# Shaping a nanobody against a Streptomyces phosphopantetheine-binding protein

The surface this nanobody covers on its target, a phosphopantetheine-binding protein from Streptomyces, is mostly helical. Hydrophobic side chains make up much of it, accompanied by acidic residues and a loop bearing a threonine and an arginine.

Target sequence: MRNGGSLSRAQFERVFHRLLTAALAAQDVPEDGTTLADAGLDSFRTLALMMDMEEEFNFLWPATTMANATRSLSVTRLREEVWDLLERGES

Starting nanobody: QVQLVESGGGLAKPGGSLRLSCVATGTISNIILMGWYRQAPGKDRELVAEIFFDGSTFYADSVKGRFTISRDDAKNAVYLQMSDLKSEDTAVYYCNIISRYYEGGRRRLAQYWGQGTRVTVSS

A model of the two together, with the target as the first chain:
Amino acid sequence: MRNGGSLSRAQFERVFHRLLTAALAAQDVPEDGTTLADAGLDSFRTLALMMDMEEEFNFLWPATTMANATRSLSVTRLREEVWDLLERGES
Amino acid sequence: QVQLVESGGGLAKPGGSLRLSCVATGTISNIILMGWYRQAPGKDRELVAEIFFDGSTFYADSVKGRFTISRDDAKNAVYLQMSDLKSEDTAVYYCNIISRYYEGGRRRLAQYWGQGTRVTVSS
């Protein structure tokens, strides 16, 4: 499934949420509208999470997305941006 | 070994101005984010402003329009121009730098903090 092909949405969500909860050191996934900052991530931990996602899913963040993430990026927006990048990376 | 050296703090009157400087000494590469935090007595440390490598900035609501952050990558320096100072701005201000480096083929982050510079605003 992974090599030469796309992850399913369900597989993606399991991995995404595992990385997110590890970064938050929490058992629960934050509510979808919650920003990373409101969920308790400072700038350092937010950047670390984004780099973990680059490694896990094998892509690179656009610089503008990295600049926005530390202040206003919600869990929902982050999840969909990673998914969108994975879909576009197939091209 | 990296050291962050802050300067520019001190005593100011309400409505006054101060300029904080922070210069990194030693070898530091690929600075992604530079910023200023502050901590008033009895309160938690809070973000004041930060600036990314692409020049984009963020300011806490309490300082928007009064403070300006800037960086000089040639000197590995970050500055905070503080104008229209208020008593609520009284705090110890800390410089923060986040850099990226490679270790064993993996990307890693390093975070550095200054020792702090005191700003006191009083009549």
């Amino acid at each position: 499934m992974r090599n030469g092909g796309s992850l399913s949405r369900a597989q993606f969500e399991r991995v995404f949420h595992r990385l997110l909860t590890a970064a938050l050191a929490a058992q629960d996934v934050p509510e979808d509208g919650t920003t990373l900052a409101d969920a308790g991530l400072d700038s350092f931990r937010t950047l670390a999470l984004m780099m973990d996602m680059e490694e896990e899913f094998n892509f690179l963040w656009p610089a503008t997305t990295m600049a926005n993430a530390t202040r206003s990026l919600s869990v929902t927006r982050l999840r969909e941006e990673v998914w969108d990048l994975l879909e576009r990376g197939e091209s | 070994q990296v050291q962050l050296v802050e300067s520019g703090g001190g005593l100011a009157k309400p409505g006054g101005s101060l300029r904080l400087s922070c210069v990194a000494t030693g070898t530091i590469s690929n600075i992604i984010l530079m910023g200023w935090y502050r901590q008033a007595p009895g309160k938690d440390r809070e973000l004041v402003a930060e600036i990314f490598f692409d020049g984009s900035t963020f300011y806490a609501d309490s300082v928007k329009g009064r403070f300006t952050i800037s960086r000089d990558d040639a000197k590995n320096a970050v500055y905070l121009q503080m104008s229209d100072l208020k008593s609520e701005d009284t705090a110890v201000y800390y410089c923060n730098i986040i850099s990226r480096y490679y270790e064993g083929g993996r990307r890693r982050l390093a975070q550095y903090w200054g020792q702090g510079t005191r700003v006191t605003v009083s009549s």

Residues are numbered sequentially along each chain, without an antibody numbering scheme. The binder's CDR3 loop lies against the target helix that carries F44, L47, A48 and M51, while CDR2 reaches target residues from A63 to R71, as well as S43 and L47.

All structures and binding effects here, however plausible, are computed rather than measured. Each design makes one or two replacements in the parent sequence, the best binder up to that point.

## L109W

Binder L109, in CDR3, rests against target F44, L47, A48 and M51. Put simply, L109W is predicted to make this binder stick far less tightly. The variant cannot be placed reliably on the target, so its contacts are unknown. Tryptophan is probably too bulky for the space leucine occupies, and the parent sequence stays.

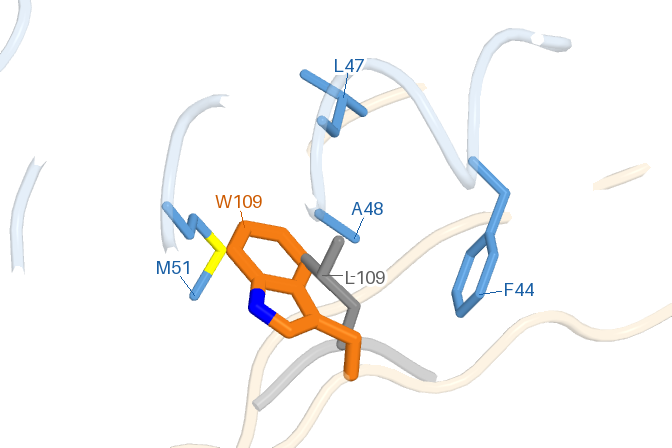
L109W laid onto the parent's pose, with the old side chain gray, the new one orange and target F44, L47, A48 and M51 blue. The close-ups each come from a single predicted structure, whose polar contacts are dashed; the text counts only contacts that most of the models share.

## I32L

In CDR1, binder I32 only grazes target L47. Predicted affinity after I32L is essentially unchanged. Leucine brushes target L47 and M66 without settling against either, so the swap appears to trade one marginal hydrophobic contact for another. It is not kept.

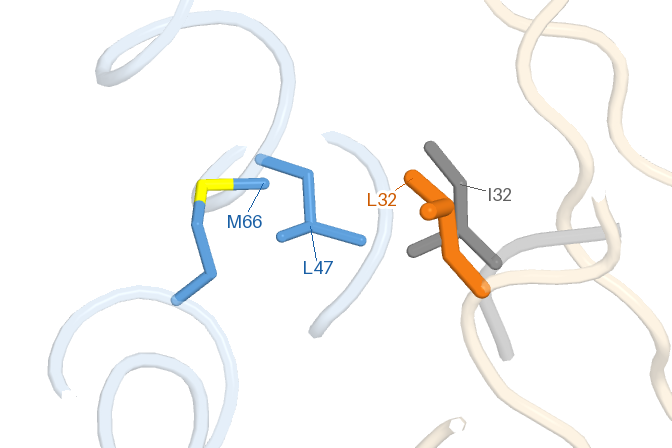
I32L with target L47 and M66.

## L109I/A110R

Binder L109 contacts target F44, L47, A48 and M51, while its neighbor A110 just reaches F44. With L109I/A110R, the binder is expected to bind about as well as before.

Isoleucine meets the same residues as leucine, arginine hardly engages F44, and binder R107 loses its contact with target M51. A similarly sized aliphatic residue seems acceptable at 109, though the paired replacements could mask each other. Neither is carried forward.

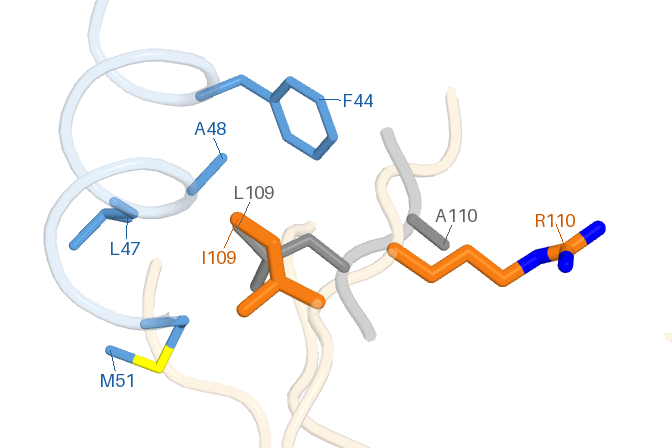
L109I/A110R with target F44, L47, A48 and M51.

## R107Y

Binder R107, in CDR3, lies against target M51 and forms a salt bridge with target E54. When R107Y modifies the binder, its computed affinity holds steady. Tyrosine gives up the salt bridge and only skims M51, which suggests that the arginine's contacts bring little net benefit. The parent sequence is unchanged.

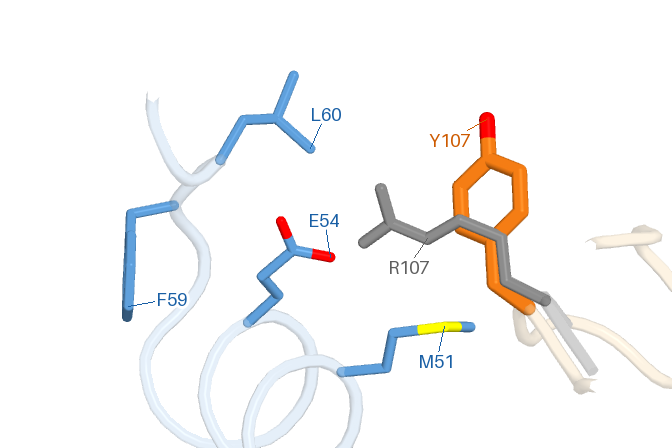
R107Y with target M51, E54, F59 and L60.

## F52N/S56T

In CDR2, binder F52 sits against target L47, M66, A67 and T70, and binder S56 lightly touches A67. In short, F52N/S56T makes the binder stick more tightly in the prediction.

Asparagine stays against target A67 and hydrogen-bonds to its backbone, while threonine brushes target A67 and N68. Binder E50 also gains contact with target R71. A small polar side chain may suit this accessible backbone better than an aromatic ring, although neither replacement is tested alone. Both enter the parent sequence.

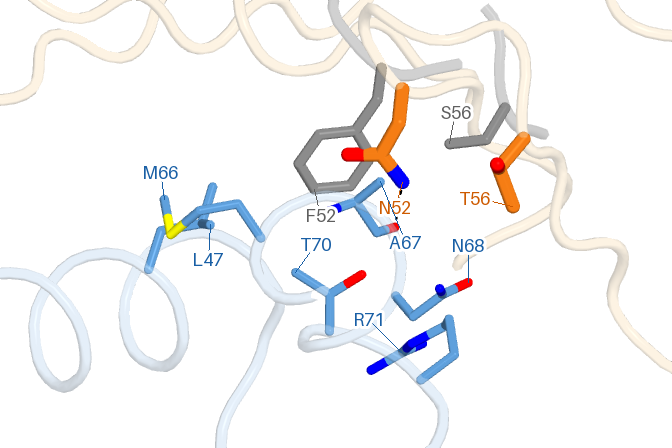
F52N/S56T with target L47, M66, A67, N68, T70 and R71.

## D54G/R106Y

Binder D54, in CDR2, grazes target A67, and binder R106, in CDR3, forms a salt bridge with target E55. Modelled affinity after D54G/R106Y is about the same.

Neither new residue keeps a lasting hold on the target. Elsewhere, binder N52 gains a hydrogen bond to target N68, binder F53 meets target A67, and binder R107 meets target L60. These gains may offset the lost salt bridge. The pair is set aside.

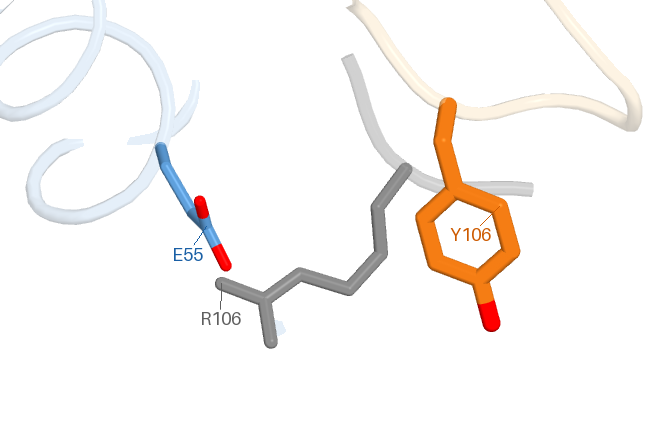
The R106Y replacement with target E55.

## L109V

Binder L109 still spans target F44, L47, A48 and M51. As for L109V, the binder ends up with better predicted binding.

Valine keeps F44, L47 and A48 but no longer reaches M51, and binder R106 settles against target E55. Given the tryptophan and isoleucine designs, a reasonable inference is that space here is tight and a shorter hydrophobic side chain lets CDR3 sit more comfortably. L109V joins the parent sequence.

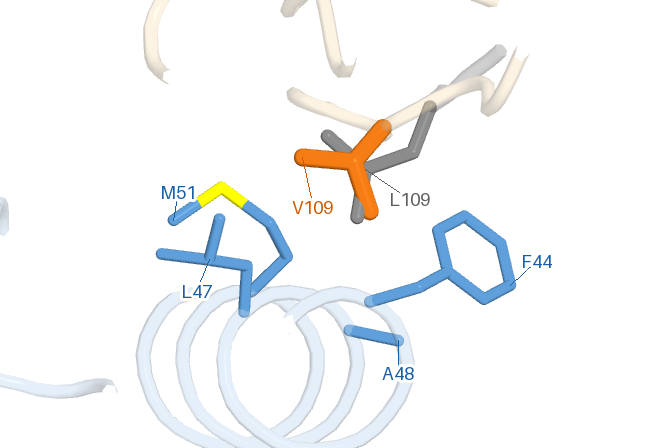
L109V with target F44, L47, A48 and M51.

## F58I

Binder F58, in CDR2, lies against target R71. The binder is modified through F58I, and its predicted affinity falls.

Isoleucine still touches R71, but binder E50 loses both its packing and its salt bridge with that arginine, and binder F53 loses target M66. A flat aromatic ring is a good partner for arginine's charged group and may hold it where E50 can reach. F58 stays.

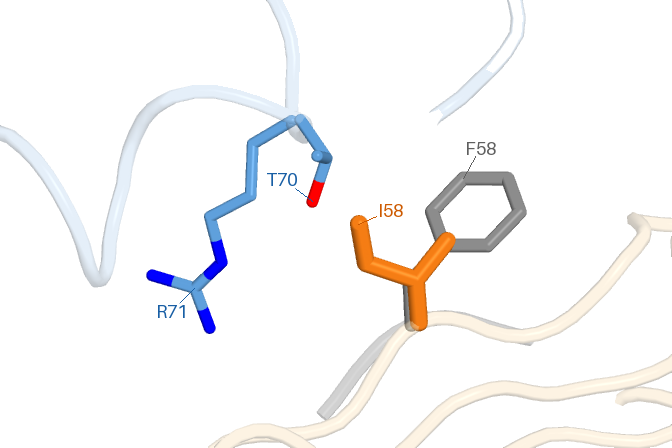
F58I with target T70 and R71.

## R107Y in the current parent sequence

With F52N/S56T and L109V in place, binder R107 forms its salt bridge with target E54 and leans on target L60. Put simply, R107Y is now predicted to make the binder stick more tightly.

Tyrosine keeps the L60 contact without the salt bridge, and binder R106 switches its own salt bridge from target E55 to D52. The same replacement was neutral earlier, so the intervening changes may have positioned the loop where a ring can make use of hydrophobic L60. R107Y is carried forward.

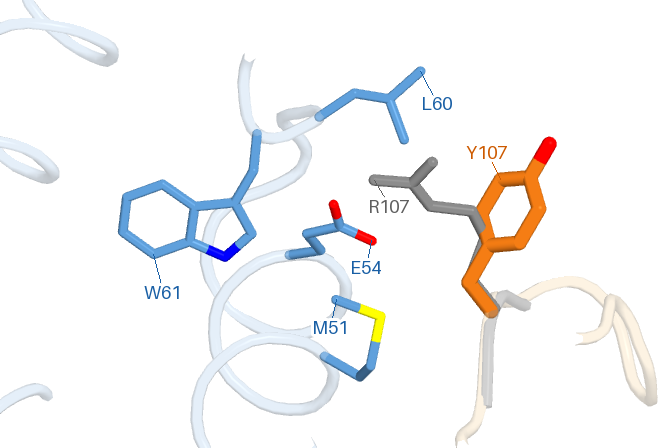
R107Y with target M51, E54, L60 and W61.

## R100K/V109L

In CDR3, binder R100 rests on target M51, and binder V109 on target F44, L47 and A48. Computed affinity after R100K/V109L is sharply reduced.

Leucine reaches M51 again, while lysine scarcely does. Binder R106 returns from target D52 to E55, and binder F53 and D54 lose target M66 and A67, respectively. Undoing the favorable valine probably contributes, but lysine's share cannot be separated out. Both replacements are dropped.

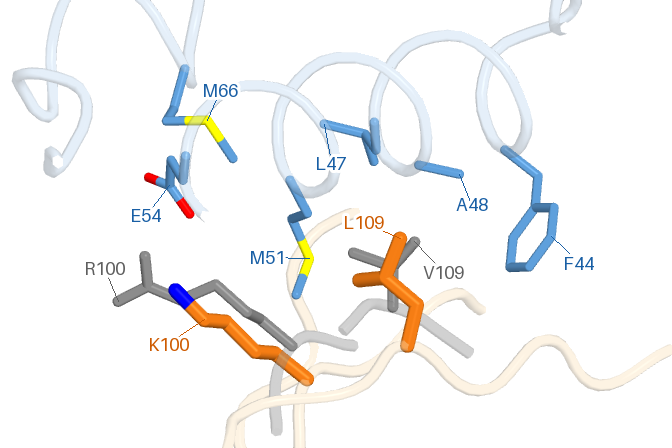
R100K/V109L with target F44, L47, A48, M51, E54 and M66.

## F53M

Binder F53, in CDR2, covers target A63, M66 and A67. With F53M, the binder is expected to end up binding about as well as before. Methionine makes no persistent contact with the target, so the contacts do not explain the tolerance; perhaps the ring contributes less than it appears to. The parent sequence keeps F53.

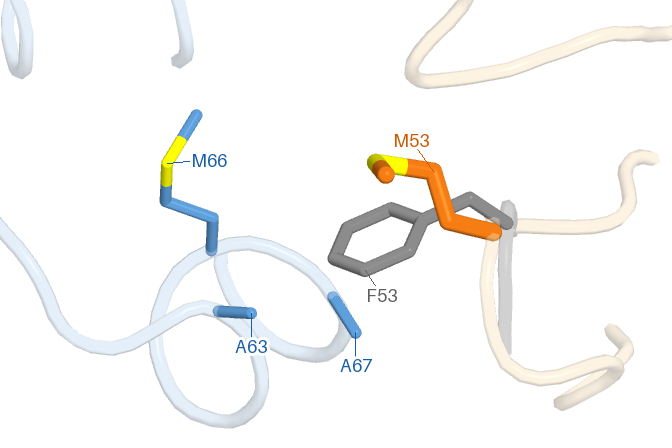
F53M with target A63, M66 and A67.

## F53L

The same binder ring, over target A63, M66 and A67, now becomes leucine. With this change, modelled affinity holds steady.

Leucine touches target A67, and the backbones of binder L53 and D54 both hydrogen-bond to that residue's backbone. Binder N52 leaves A67 to contact target N68 and bond with the backbone of target A69. CDR2 seems to find a different, comparably good arrangement. The replacement is not adopted.

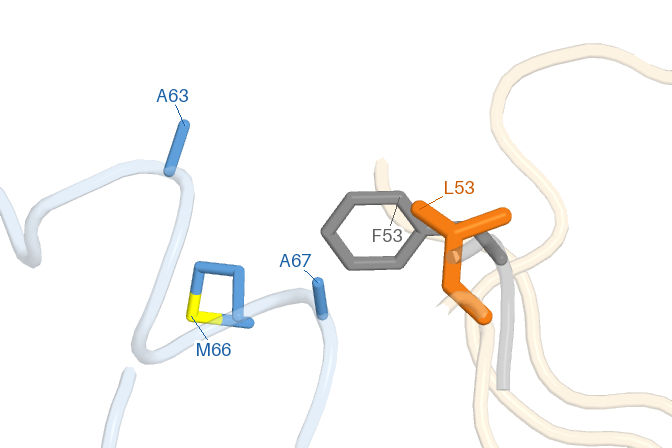
F53L with target A63, M66 and A67.

## R108W

Binder R108, in CDR3, makes only glancing contact with target M51. In short, R108W is predicted to leave the binder sticking much as before. Tryptophan also just brushes M51, suggesting that this position lies too far to the side for added hydrophobic bulk to matter. R108 remains.

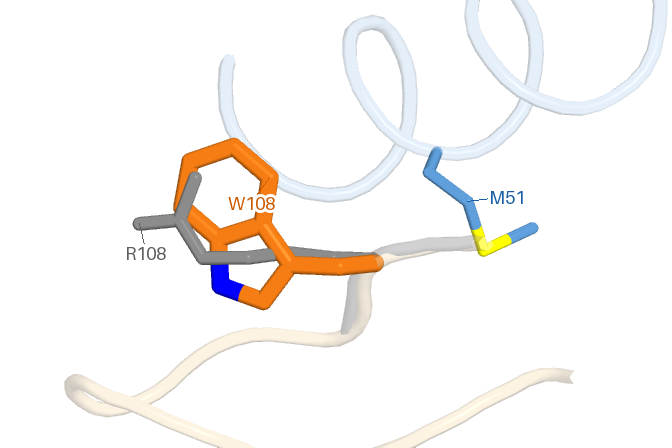
R108W with target M51.

## E50G

Binder E50, in CDR2, hydrogen-bonds to target S43 and T70 and lies against target R71, forming a salt bridge. Predicted affinity after E50G is reduced.

Glycine only grazes target F44, and the nanobody shifts. Binder I32 and L33 gain target M51, and L33 also gains F44, but binder N52 loses target A67 and the binder's framework residue L47 loses target R71. Glutamate's polar network likely fixes the binder's orientation, and E50 is retained.

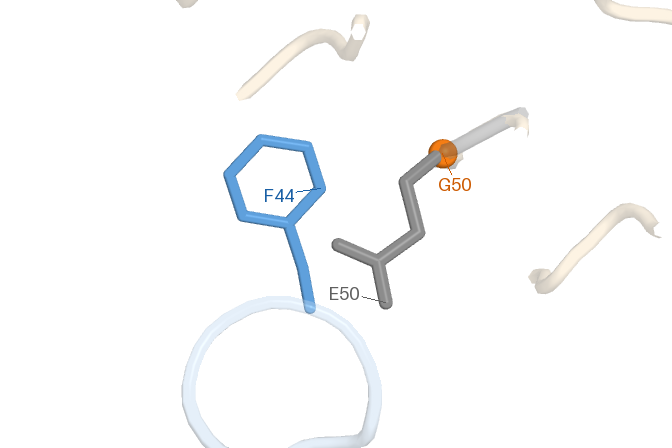
E50G with target F44, the old binder laid onto the new pose.

## N52V/R106Y

Binder N52 touches target A67 and hydrogen-bonds to its backbone, while binder R106 pairs with target D52 and rests on target E55. As for N52V/R106Y, the binder ends up binding worse in the prediction.

Valine still touches A67 and tyrosine still touches E55, but the hydrogen bond and salt bridge are gone. Either loss could be responsible. R106Y appeared in a neutral design earlier, though with another partner and parent, so the blame cannot be pinned on valine. Neither is kept.

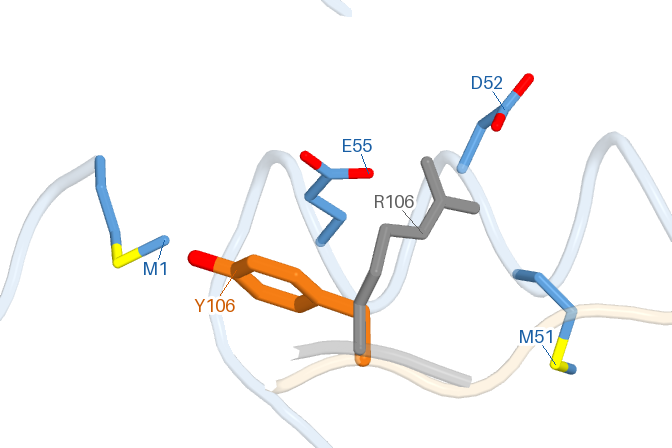
The R106Y replacement with target M1, M51, D52 and E55.

## Q111Y

Binder Q111, near the end of CDR3, sits against target F44. The binder is altered through Q111Y, and its computed affinity falls steeply. No dependable bound arrangement emerges, leaving no new contacts to interpret. A large, rigid ring may not fit beside F44. The parent sequence stands.

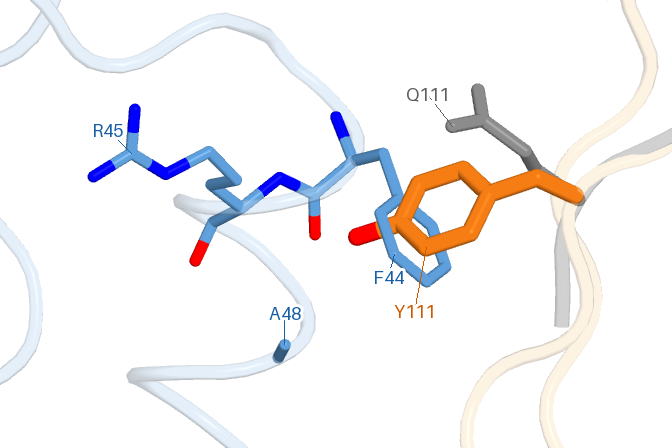
Q111Y laid onto the parent's pose, with target F44, R45 and A48.

## Q111E

Binder Q111, still against target F44, now becomes glutamate. Put simply, Q111E is expected to leave the binder sticking about as tightly as before. Glutamate preserves the F44 contact, although it brings a negative charge close to target D42. Taken with the tyrosine design, this suggests that shape matters more than charge here. It is not carried forward.

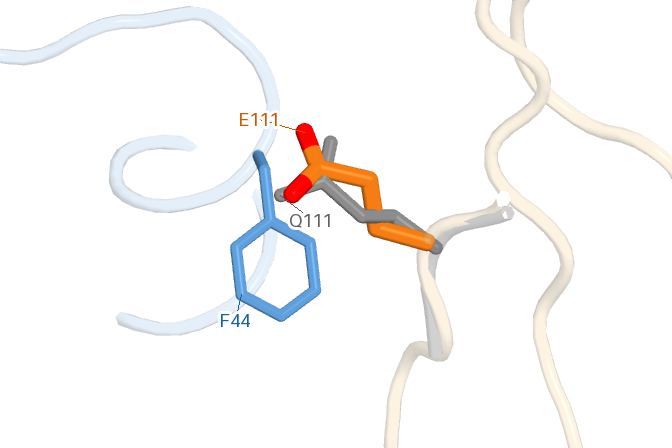
Q111E with target F44.

## F52N/S56T/R107Y/L109V together

The best design overall carries F52N/S56T/R107Y/L109V. It is predicted to bind far better than the starting nanobody, and its interface is modelled with confidence.

Final nanobody: QVQLVESGGGLAKPGGSLRLSCVATGTISNIILMGWYRQAPGKDRELVAEINFDGTTFYADSVKGRFTISRDDAKNAVYLQMSDLKSEDTAVYYCNIISRYYEGGRYRVAQYWGQGTRVTVSS

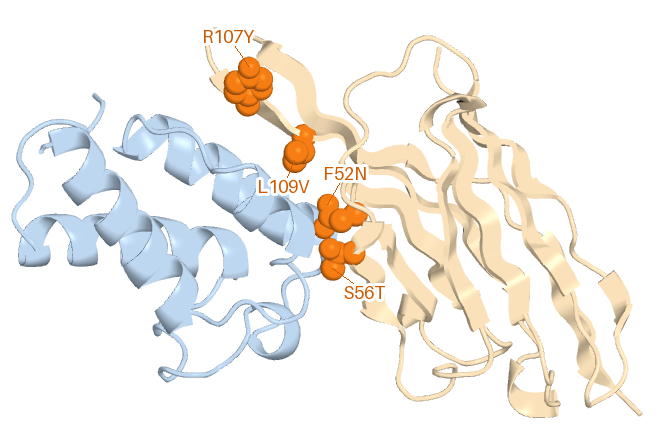
The whole final complex, with the target pale blue, the binder pale orange and the side chains changed by F52N/S56T/R107Y/L109V as orange spheres.

## What this target wants from a binder

Over target F44, L47 and A48, the predictions favor a compact fit. Binder I98 and V109 supply aliphatic contacts, with valine the preferred residue of those tried at 109, and position 111 suits a glutamine-sized side chain. Large aromatics at 109 or 111 are strongly disfavored. Binder R100 is best left against target M51, although it is never replaced alone.

Around target S43, T70 and R71, the predictions favor binder E50 for its hydrogen bonds and salt bridge, with aromatic F58 beside the arginine. Removing the glutamate side chain or trading the ring for isoleucine lowers predicted affinity. At target A67 they favor a small hydrogen-bonding residue, binder N52, introduced together with T56.

Elsewhere in CDR3, the favored arrangement has binder R106 facing target D52 and E55, and binder Y107 against target L60, a benefit that appears only after the other retained replacements. Binder positions 32, 53 and 108 tolerate the replacements tried but offer no predicted gain. Overall, the predictions favor snug hydrophobic packing and well-placed polar contacts over added bulk in the middle of the interface.